# Substitutions in a helical minibinder for V-type ATP synthase subunit F

The target was subunit F of the V-type ATP synthase from an Acholeplasmataceae bacterium: MQIEIACIGEREDIILFQGIGITTFVLKDRVDVNQKIDELATSGTKIILVSDIFNEAIAETLERYETKPYPIILSLPLSGVQSEKGLEKIRKDVERAIGINIF

The starting design was a 66-residue minibinder: SPEEEAELEKLRELQRFLKKLDKQSKSAEKILREDGLDDLIKKLRIVIKFTRAVVKEAIEEVKEKL

A model of the two together, with the target as the first chain:
Amino acid sequence: MQIEIACIGEREDIILFQGIGITTFVLKDRVDVNQKIDELATSGTKIILVSDIFNEAIAETLERYETKPYPIILSLPLSGVQSEKGLEKIRKDVERAIGINIF
Amino acid sequence: SPEEEAELEKLRELQRFLKKLDKQSKSAEKILREDGLDDLIKKLRIVIKFTRAVVKEAIEEVKEKL
């Protein structure tokens, strides 16, 4: 089945996005992230969301797709909250919203 | 102090990122809408909403240190 929207991040908390139909990849190795982006792009993925901790590692890969309408690659601070309390609060709030809004 | 200047620069970067996120999401939604990909727009909006909450929490944490 075609992956239309994917999320690549270094932390397992992105798995919560699977509840709304976003395929997630928890990856820590920079080579794996670049390979996954190319695989998704080649397979026709429309949107790739990538944790911004990989920005330096994926710069050349992003240039490869810069002039194309797809994939749309967005670099997001998916793990930007620095305090343990703040991150847990946000995860809980998103889990409630996604559970309510999924169906 | 150098400590305060570092936190102020972090605050400015976070606020600038929120503005860029809004611009990027609008651009992405336009492309998706032109192709009739409304379900993807809906999913993108949820992730953007999550990202905004993460950044706003980080902004509040920086403000507490100032």

The site was a largely hydrophobic surface on the target. Its strands contributed I5, I47, L49, I72, L74 and L76, while its helices supplied F17 and I20 on one segment and L87, I90 and V94 on another. Loop residues, including K46, Y70, P77 and V81, completed it.

The binder presented two helices joined by a short loop. Helix 1 ran along the target from P77 past L74 and I72 to Y70, and helix 2 stretched from target I5 across F17 to I90. Every structure and binding outcome described here was computed, not measured. Each variant was made from, and compared with, the best design so far, called the incumbent.

## 1. L32→E

Binder L32, in helix 1, packed against target I47 and I72. Replacing it with glutamate was strongly disfavored by the calculation, and the starting design stayed in place. No reliable bound arrangement emerged. The likely problem was that a carboxylate between two isoleucines would give up water without gaining a polar partner.

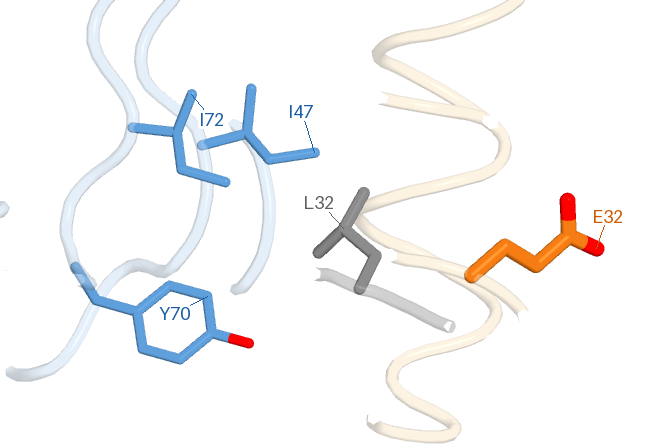
Binder L32→E, laid onto the earlier design's pose near target I47, Y70 and I72, with the old side chain gray, the new one orange and target residues blue. Here and below, any dashes link polar atoms that lie close in one sampled model; the text follows the consensus of the predictions, so the two can differ.

## 2. V47→I, A58→L and E61→Y

All three positions lay in binder helix 2. V47 rested on target F17 and L49, whereas A58 and E61 made no lasting contact. The calculation heavily disfavored this variant and could not place it with confidence. Isoleucine might have crowded the space that valine filled, but the two other substitutions could also have been responsible.

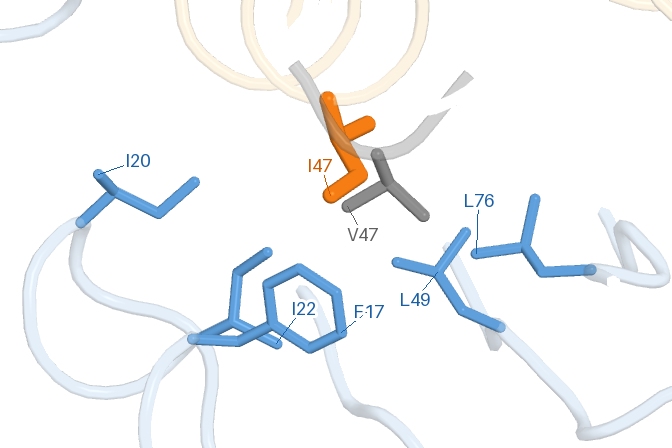
Binder V47→I beside target F17, I20, I22, L49 and L76.

## 3. I31→E, K43→E and F50→Y

Binder I31 touched target Y70 and I72. In helix 2, K43 lay against target I5 and G21 and hydrogen-bonded to the G21 backbone, while F50 met target F17, I90 and V94. The combination was disfavored by a wide margin, with no dependable pose. Each change had a plausible cost: a charge against hydrophobic residues at 31, loss of a side-chain hydrogen-bond donor at 43, and a hydroxyl in oily surroundings at 50.

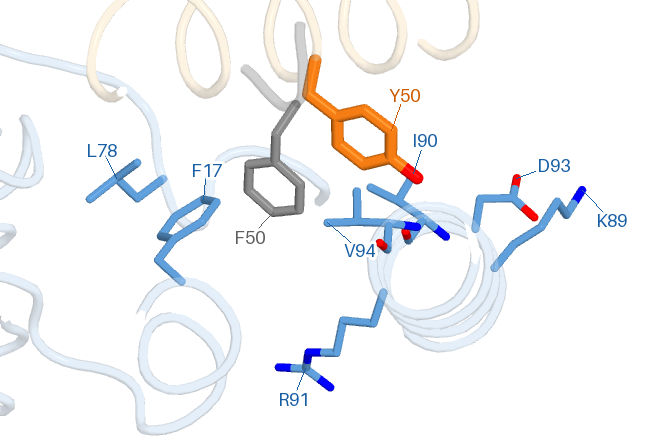
Binder F50→Y, laid onto the earlier design's pose near target F17, I90 and V94.

## 4. E57→K

Binder E57, toward the end of helix 2, only grazed target K89. The calculation was indifferent to reversing its charge, so the incumbent remained. The new lysine packed on target I90, presumably through its methylene groups. This position was probably peripheral enough to accept either charge.

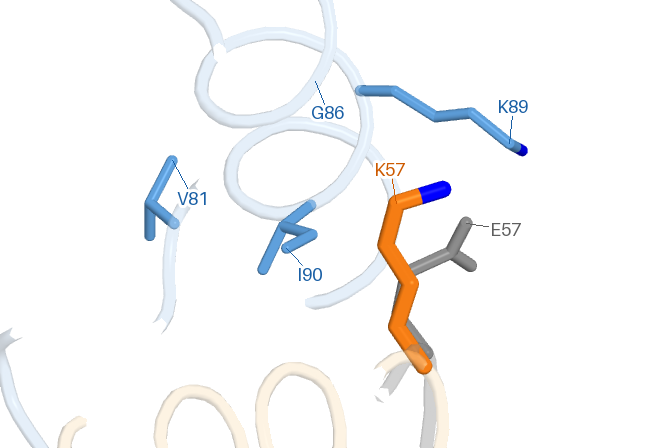
Binder E57→K near target V81, K89 and I90.

## 5. I31→F, L37→D and E61→Q

Binder I31 sat against target Y70 and I72, the loop residue L37 leaned on target K46, and E61 had no steady partner. This set was strongly disfavored, and its position on the target was uncertain. Aspartate near a lysine may look attractive, but leucine had probably been using the hydrocarbon part of that lysine. A bulky ring at 31 was another possible cause.

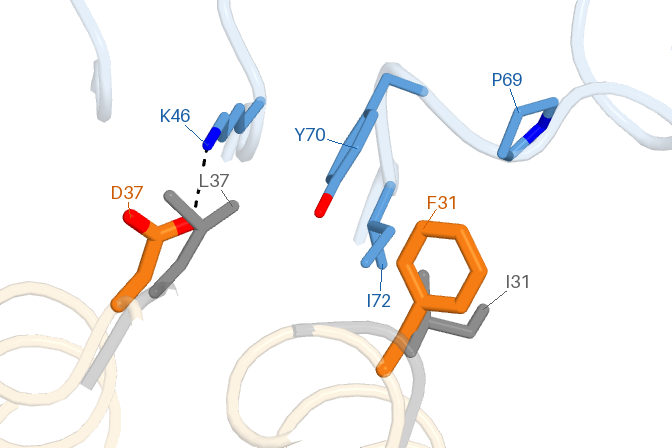
Binder I31→F and L37→D near target K46, P69, Y70 and I72.

## 6. I31→F, L44→V and V54→E

Alongside the substitution at binder I31, which contacted target Y70 and I72, came two in helix 2. L44 brushed target I47, L49 and L74, and V54 packed on target G80, V81 and I90. The calculation came down heavily against the variant.

Binder F31 kept target I72 but lost Y70, and V44 settled on target I47. Binder E54 made only glancing contact with target V81, S83 and L87. Trading hydrophobic packing for an unpaired charge at 54 seemed a likely cost, though it was not tested alone.

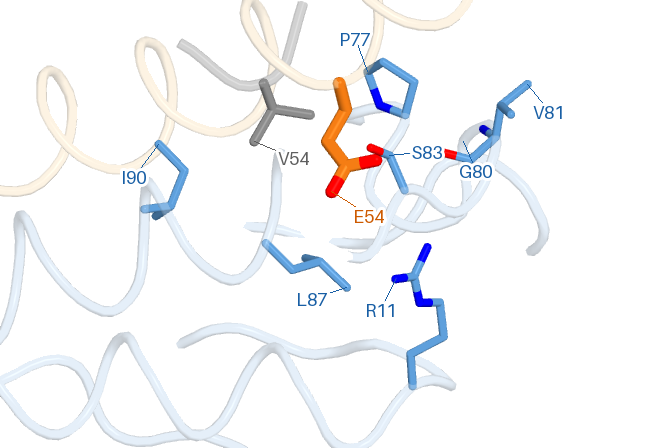
Binder V54→E near target G80, V81, S83, L87 and I90.

## 7. I31→L, A53→F and V54→I

Binder I31 packed on target Y70 and I72, A53 scarcely reached target I90, and V54 lay on target G80, V81 and I90. This variant was favored by the calculation and became the incumbent, with all three substitutions carried forward.

Binder L31 retained both partners and added target P69, while F53 reached target G86 and K89. Binder I54 only skimmed target P77, G80 and V81, and T51 lost target L76. Broader nonpolar coverage at 31 and 53 may have outweighed those losses, but the credit belonged to the set.

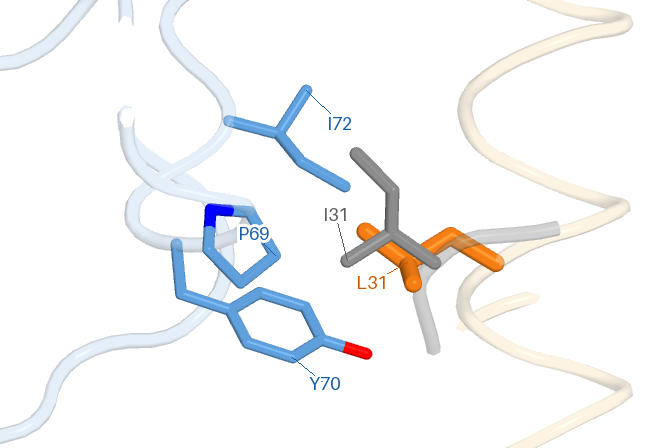
Binder I31→L against target P69, Y70 and I72.

## 8. V47→A

Binder V47 lay in the middle of the helix 2 interface, on target F17 and L49. Shortening it to alanine was sharply disfavored, and the incumbent stood. Alanine hardly reached either partner, and a new contact between binder L44 and target I47 did not compensate. Removing just two methyl groups probably left a costly gap in the hydrophobic packing.

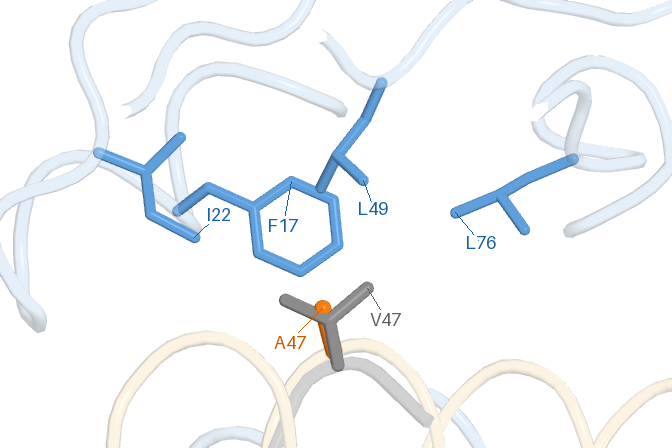
Binder V47→A beside target F17, I22, L49 and L76.

## 9. F17→Y, K49→I and T51→V

Binder F17, in helix 1, rested on target P77, as did T51 in helix 2. Binder K49 formed a salt bridge with target D93 but also sat near the positive target residues K89 and R96. The calculation favored these substitutions, and all three entered the new incumbent.

Binder Y17 kept target P77 and added a hydrogen bond to the S75 backbone. Binder I49 packed on target V94, and V51 covered target L76 and P77. Elsewhere, binder F50 gained target L16 and V94. A satisfied hydroxyl, relief from charge repulsion and extra nonpolar contact could each have helped, and the salt bridge proved dispensable in this combination.

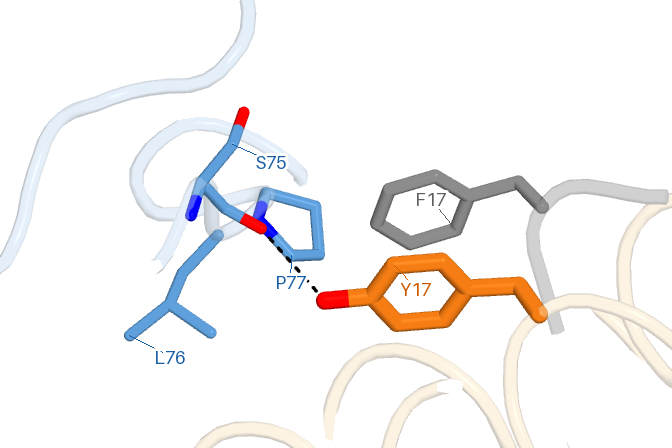
Binder F17→Y beside target S75, L76 and P77.

## 10. Q24→V, K43→N and F50→W

Binder Q24 lay across target L74, and K43 touched target I5, G21 and I22 while hydrogen-bonding to the G21 backbone. Binder F50 was surrounded by target L16, F17, L87, I90 and V94. The variant was strongly disfavored and yielded no trustworthy pose. Tryptophan may have been too large for that pocket, or the shorter residues at 24 and 43 may have fallen short of their partners.

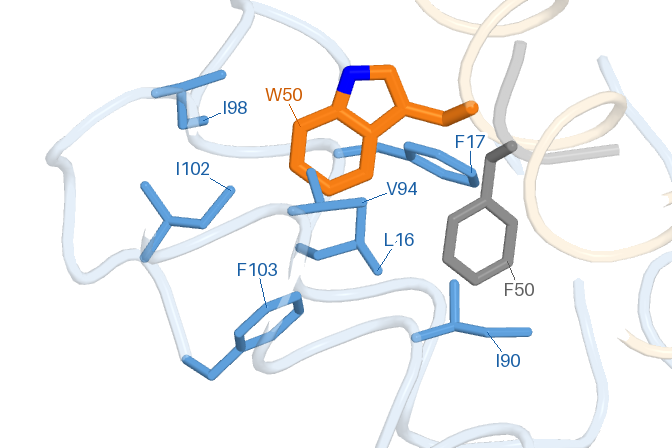
Binder F50→W among target L16, F17, I90, V94 and F103.

## 11. L21→F, F53→A and V55→A

Binder L21, in helix 1, lightly touched target L76, and V55 did the same at target P77. Binder F53 by then spread over target I90, D93, V94 and A97. The calculation neither favored nor disfavored the variant, leaving the incumbent unchanged.

Binder F21 packed on target L74, whereas A53 barely reached the target and A55 had no steady contact. A gain in one helix might have offset a loss in the other.

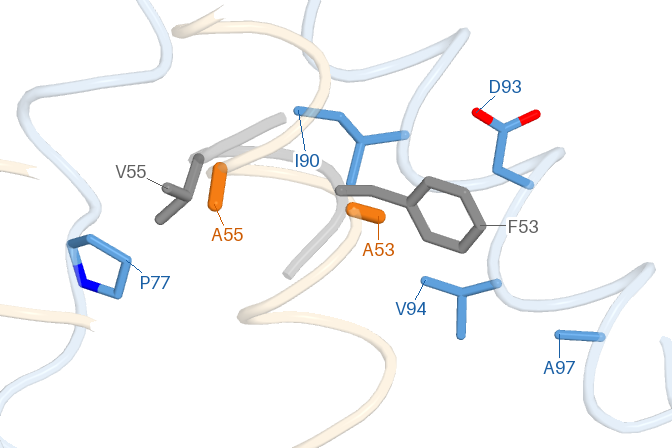
Binder F53→A and V55→A near target P77, I90, D93, V94 and A97.

## 12. L21→F

Here only binder L21, with its light touch on target L76, was replaced. The substitution was favored by the calculation and was carried forward.

The ring again packed on target L74, probably filling space that leucine had left open. Binder Y17 gained packing on target S75 and I54 on target P77, although L32 lost target I47 and I72. Comparison with variant 11 implied that the two alanines had together cancelled this benefit. F53, with its broader contact, was the likelier loss.

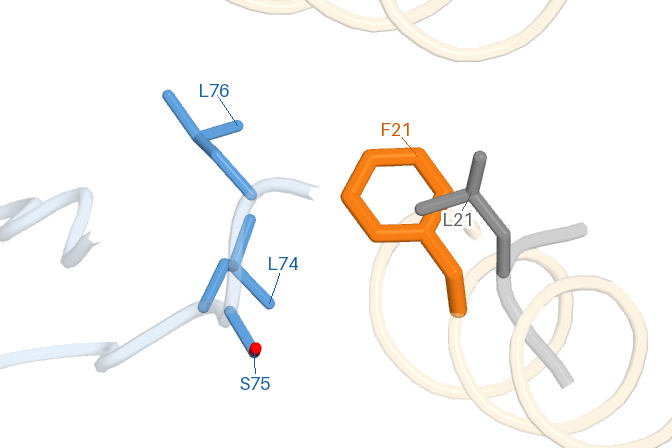
Binder L21→F against target L74, S75 and L76.

## 13. Y17→R, F50→M and V51→F

Binder Y17 hydrogen-bonded to the target S75 backbone and packed on S75 and P77. Binder F50 filled the pocket around target F17, I90 and V94, and V51 touched target P77. The calculation disfavored this variant, so it was set aside.

The new contacts looked appealing. Binder R17 formed a salt bridge with target D52 and hydrogen bonds to S79, and F51 reached target F17, L76, P77 and L78. However, binder M50 lacked the contacts with target L16 and V94, and both F21 and Q24 left target L74. The polar gains probably did not repay the disturbed packing.

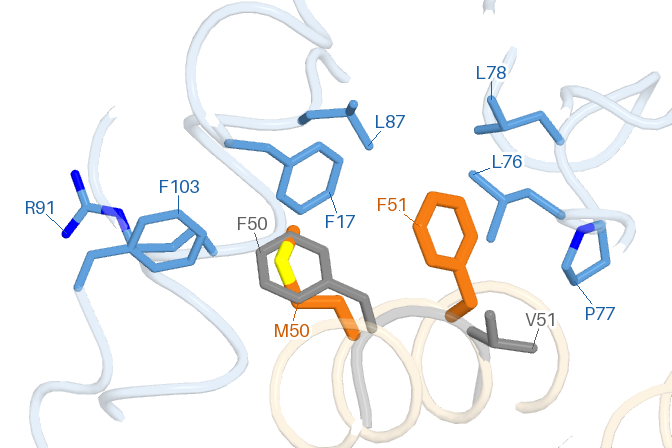
Binder F50→M and V51→F near target F17, L76, P77, L87 and F103.

## 14. I49→M, F50→D and I54→V

In binder helix 2, I49 touched target V94, F50 occupied the hydrophobic pocket, and I54 packed on target P77, V81 and I90. This combination was disfavored by a large margin.

Binder D50 paired with target K89 but lay close to the like-charged D93, and of the ring's former partners it kept only I90. Binder M49 merely grazed target K89 and D93, and V54 retained only target V81. Emptying the pocket was probably the main cost, with the flanking substitutions possibly adding to it.

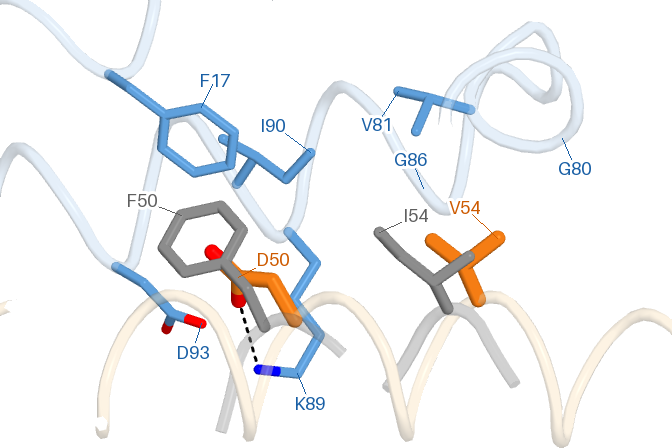
Binder F50→D and I54→V near target F17, V81, K89, I90 and D93.

## 15. F21→N, A28→M and L31→W

Along binder helix 1, F21 lay on target L74, A28 on target I72, and L31 on target P69, Y70 and I72. The calculation strongly disfavored changing them in this way.

Binder N21 made only faint contact with target S75 and L76. Binder M28 reached target I72 and L74, but W31 kept only P69, and Q24 lost L74. Larger side chains at 28 and 31 may have displaced the helix, while asparagine offered little nonpolar surface to replace the ring.

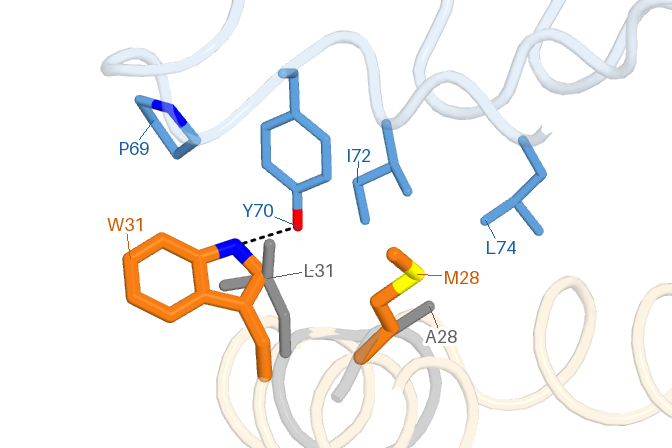
Binder L31→W and A28→M near target P69, Y70, I72 and L74.

## 16. F21→Y, A28→I and L40→I

Binder F21 and A28 contacted target L74 and I72, respectively, and L40, early in helix 2, packed on target E4, I5 and K46. The variant was heavily disfavored.

Binder I28 and I40 kept their predecessors' partners, but Y21 scarcely touched target L74. The unchanged binder Y17 lost its hydrogen bond and its packing on target S75 and P77. The added hydroxyl or the branched residue at 28 may have shifted helix 1, though the contacts did not reveal which.

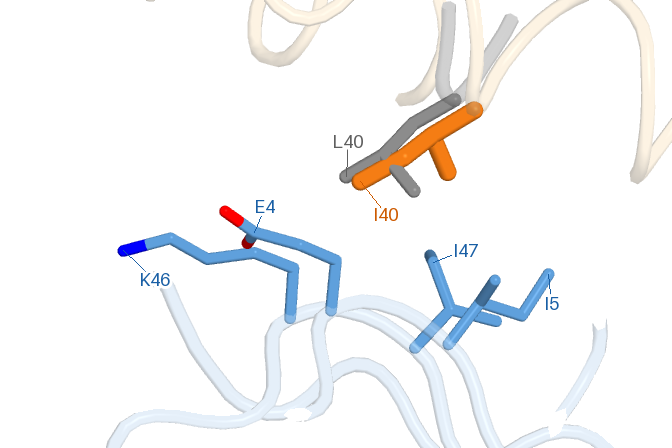
Binder L40→I beside target E4, I5, K46 and I47.

## 17. F21→K, L31→Q and L32→I

Binder F21 packed on target L74, L31 on target P69, Y70 and I72, and L32 on target Y70. These substitutions were strongly disfavored by the calculation, and the incumbent was retained.

Binder K21 and Q31 hydrogen-bonded to the target backbone at S75 and P69, respectively, and I32 packed on target I47 and I72. Yet position 21 no longer covered L74, and position 31 lost Y70 and I72. The new hydrogen bonds, which had to compete with water, were probably a poor exchange for that hydrophobic burial.

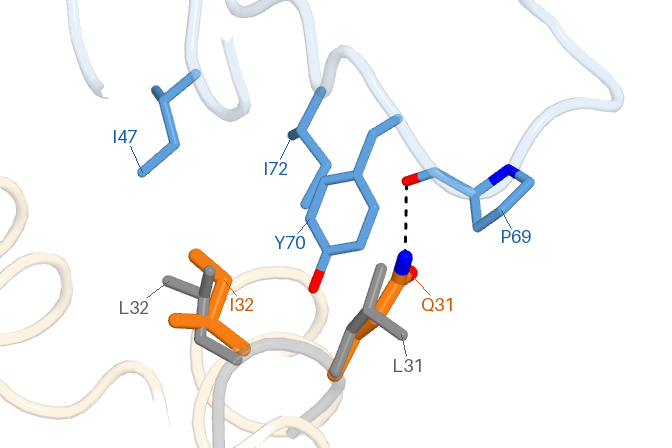
Binder L31→Q and L32→I near target I47, P69, Y70 and I72.

The best design overall was variant 12: SPEEEAELEKLRELQRYLKKFDKQSKSAEKLLREDGLDDLIKKLRIVIIFVRFIVKEAIEEVKEKL

It carried F17→Y, L21→F, I31→L, K49→I, T51→V, A53→F and V54→I. The calculation greatly favored it over the start, and its interface was predicted with confidence.

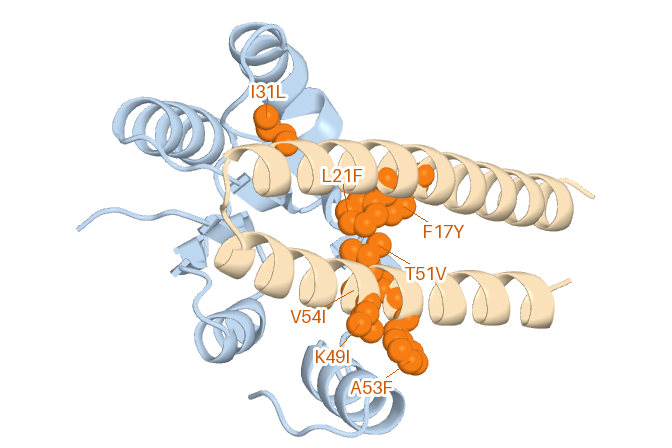
The whole final complex, with the target pale blue, the binder pale orange and the side chains that differ from the start as orange spheres.

## What this target wants from a binder

The predictions favored closely fitted hydrophobic side chains on both binder helices. On helix 2, that meant phenylalanine at 50 in the pocket formed by target L16, F17, L87, I90, V94 and F103, and valine at 47 against target L49. Nonpolar I49, V51, F53 and I54 extended the coverage toward target P77, V81 and A97.

On helix 1, they favored phenylalanine at 21 over target L74, a small residue at 28 against target I72, and leucines at 31 and 32 near target Y70. The favored designs kept hydrogen bonds alongside packing: binder Y17 to the target S75 backbone, K43 to the target G21 backbone, and D35 to target Y70. Binder position 57 tolerated either charge when tested.

The predictions argued against charge at binder 32 and against shrinking V47. With less certainty, because the substitutions came in groups, they also argued against polar residues at 21, 31, 50 and 54, bulky residues at 28, and rings at 31. Variants that gained a salt bridge or hydrogen bond while giving up central hydrophobic packing were disfavored.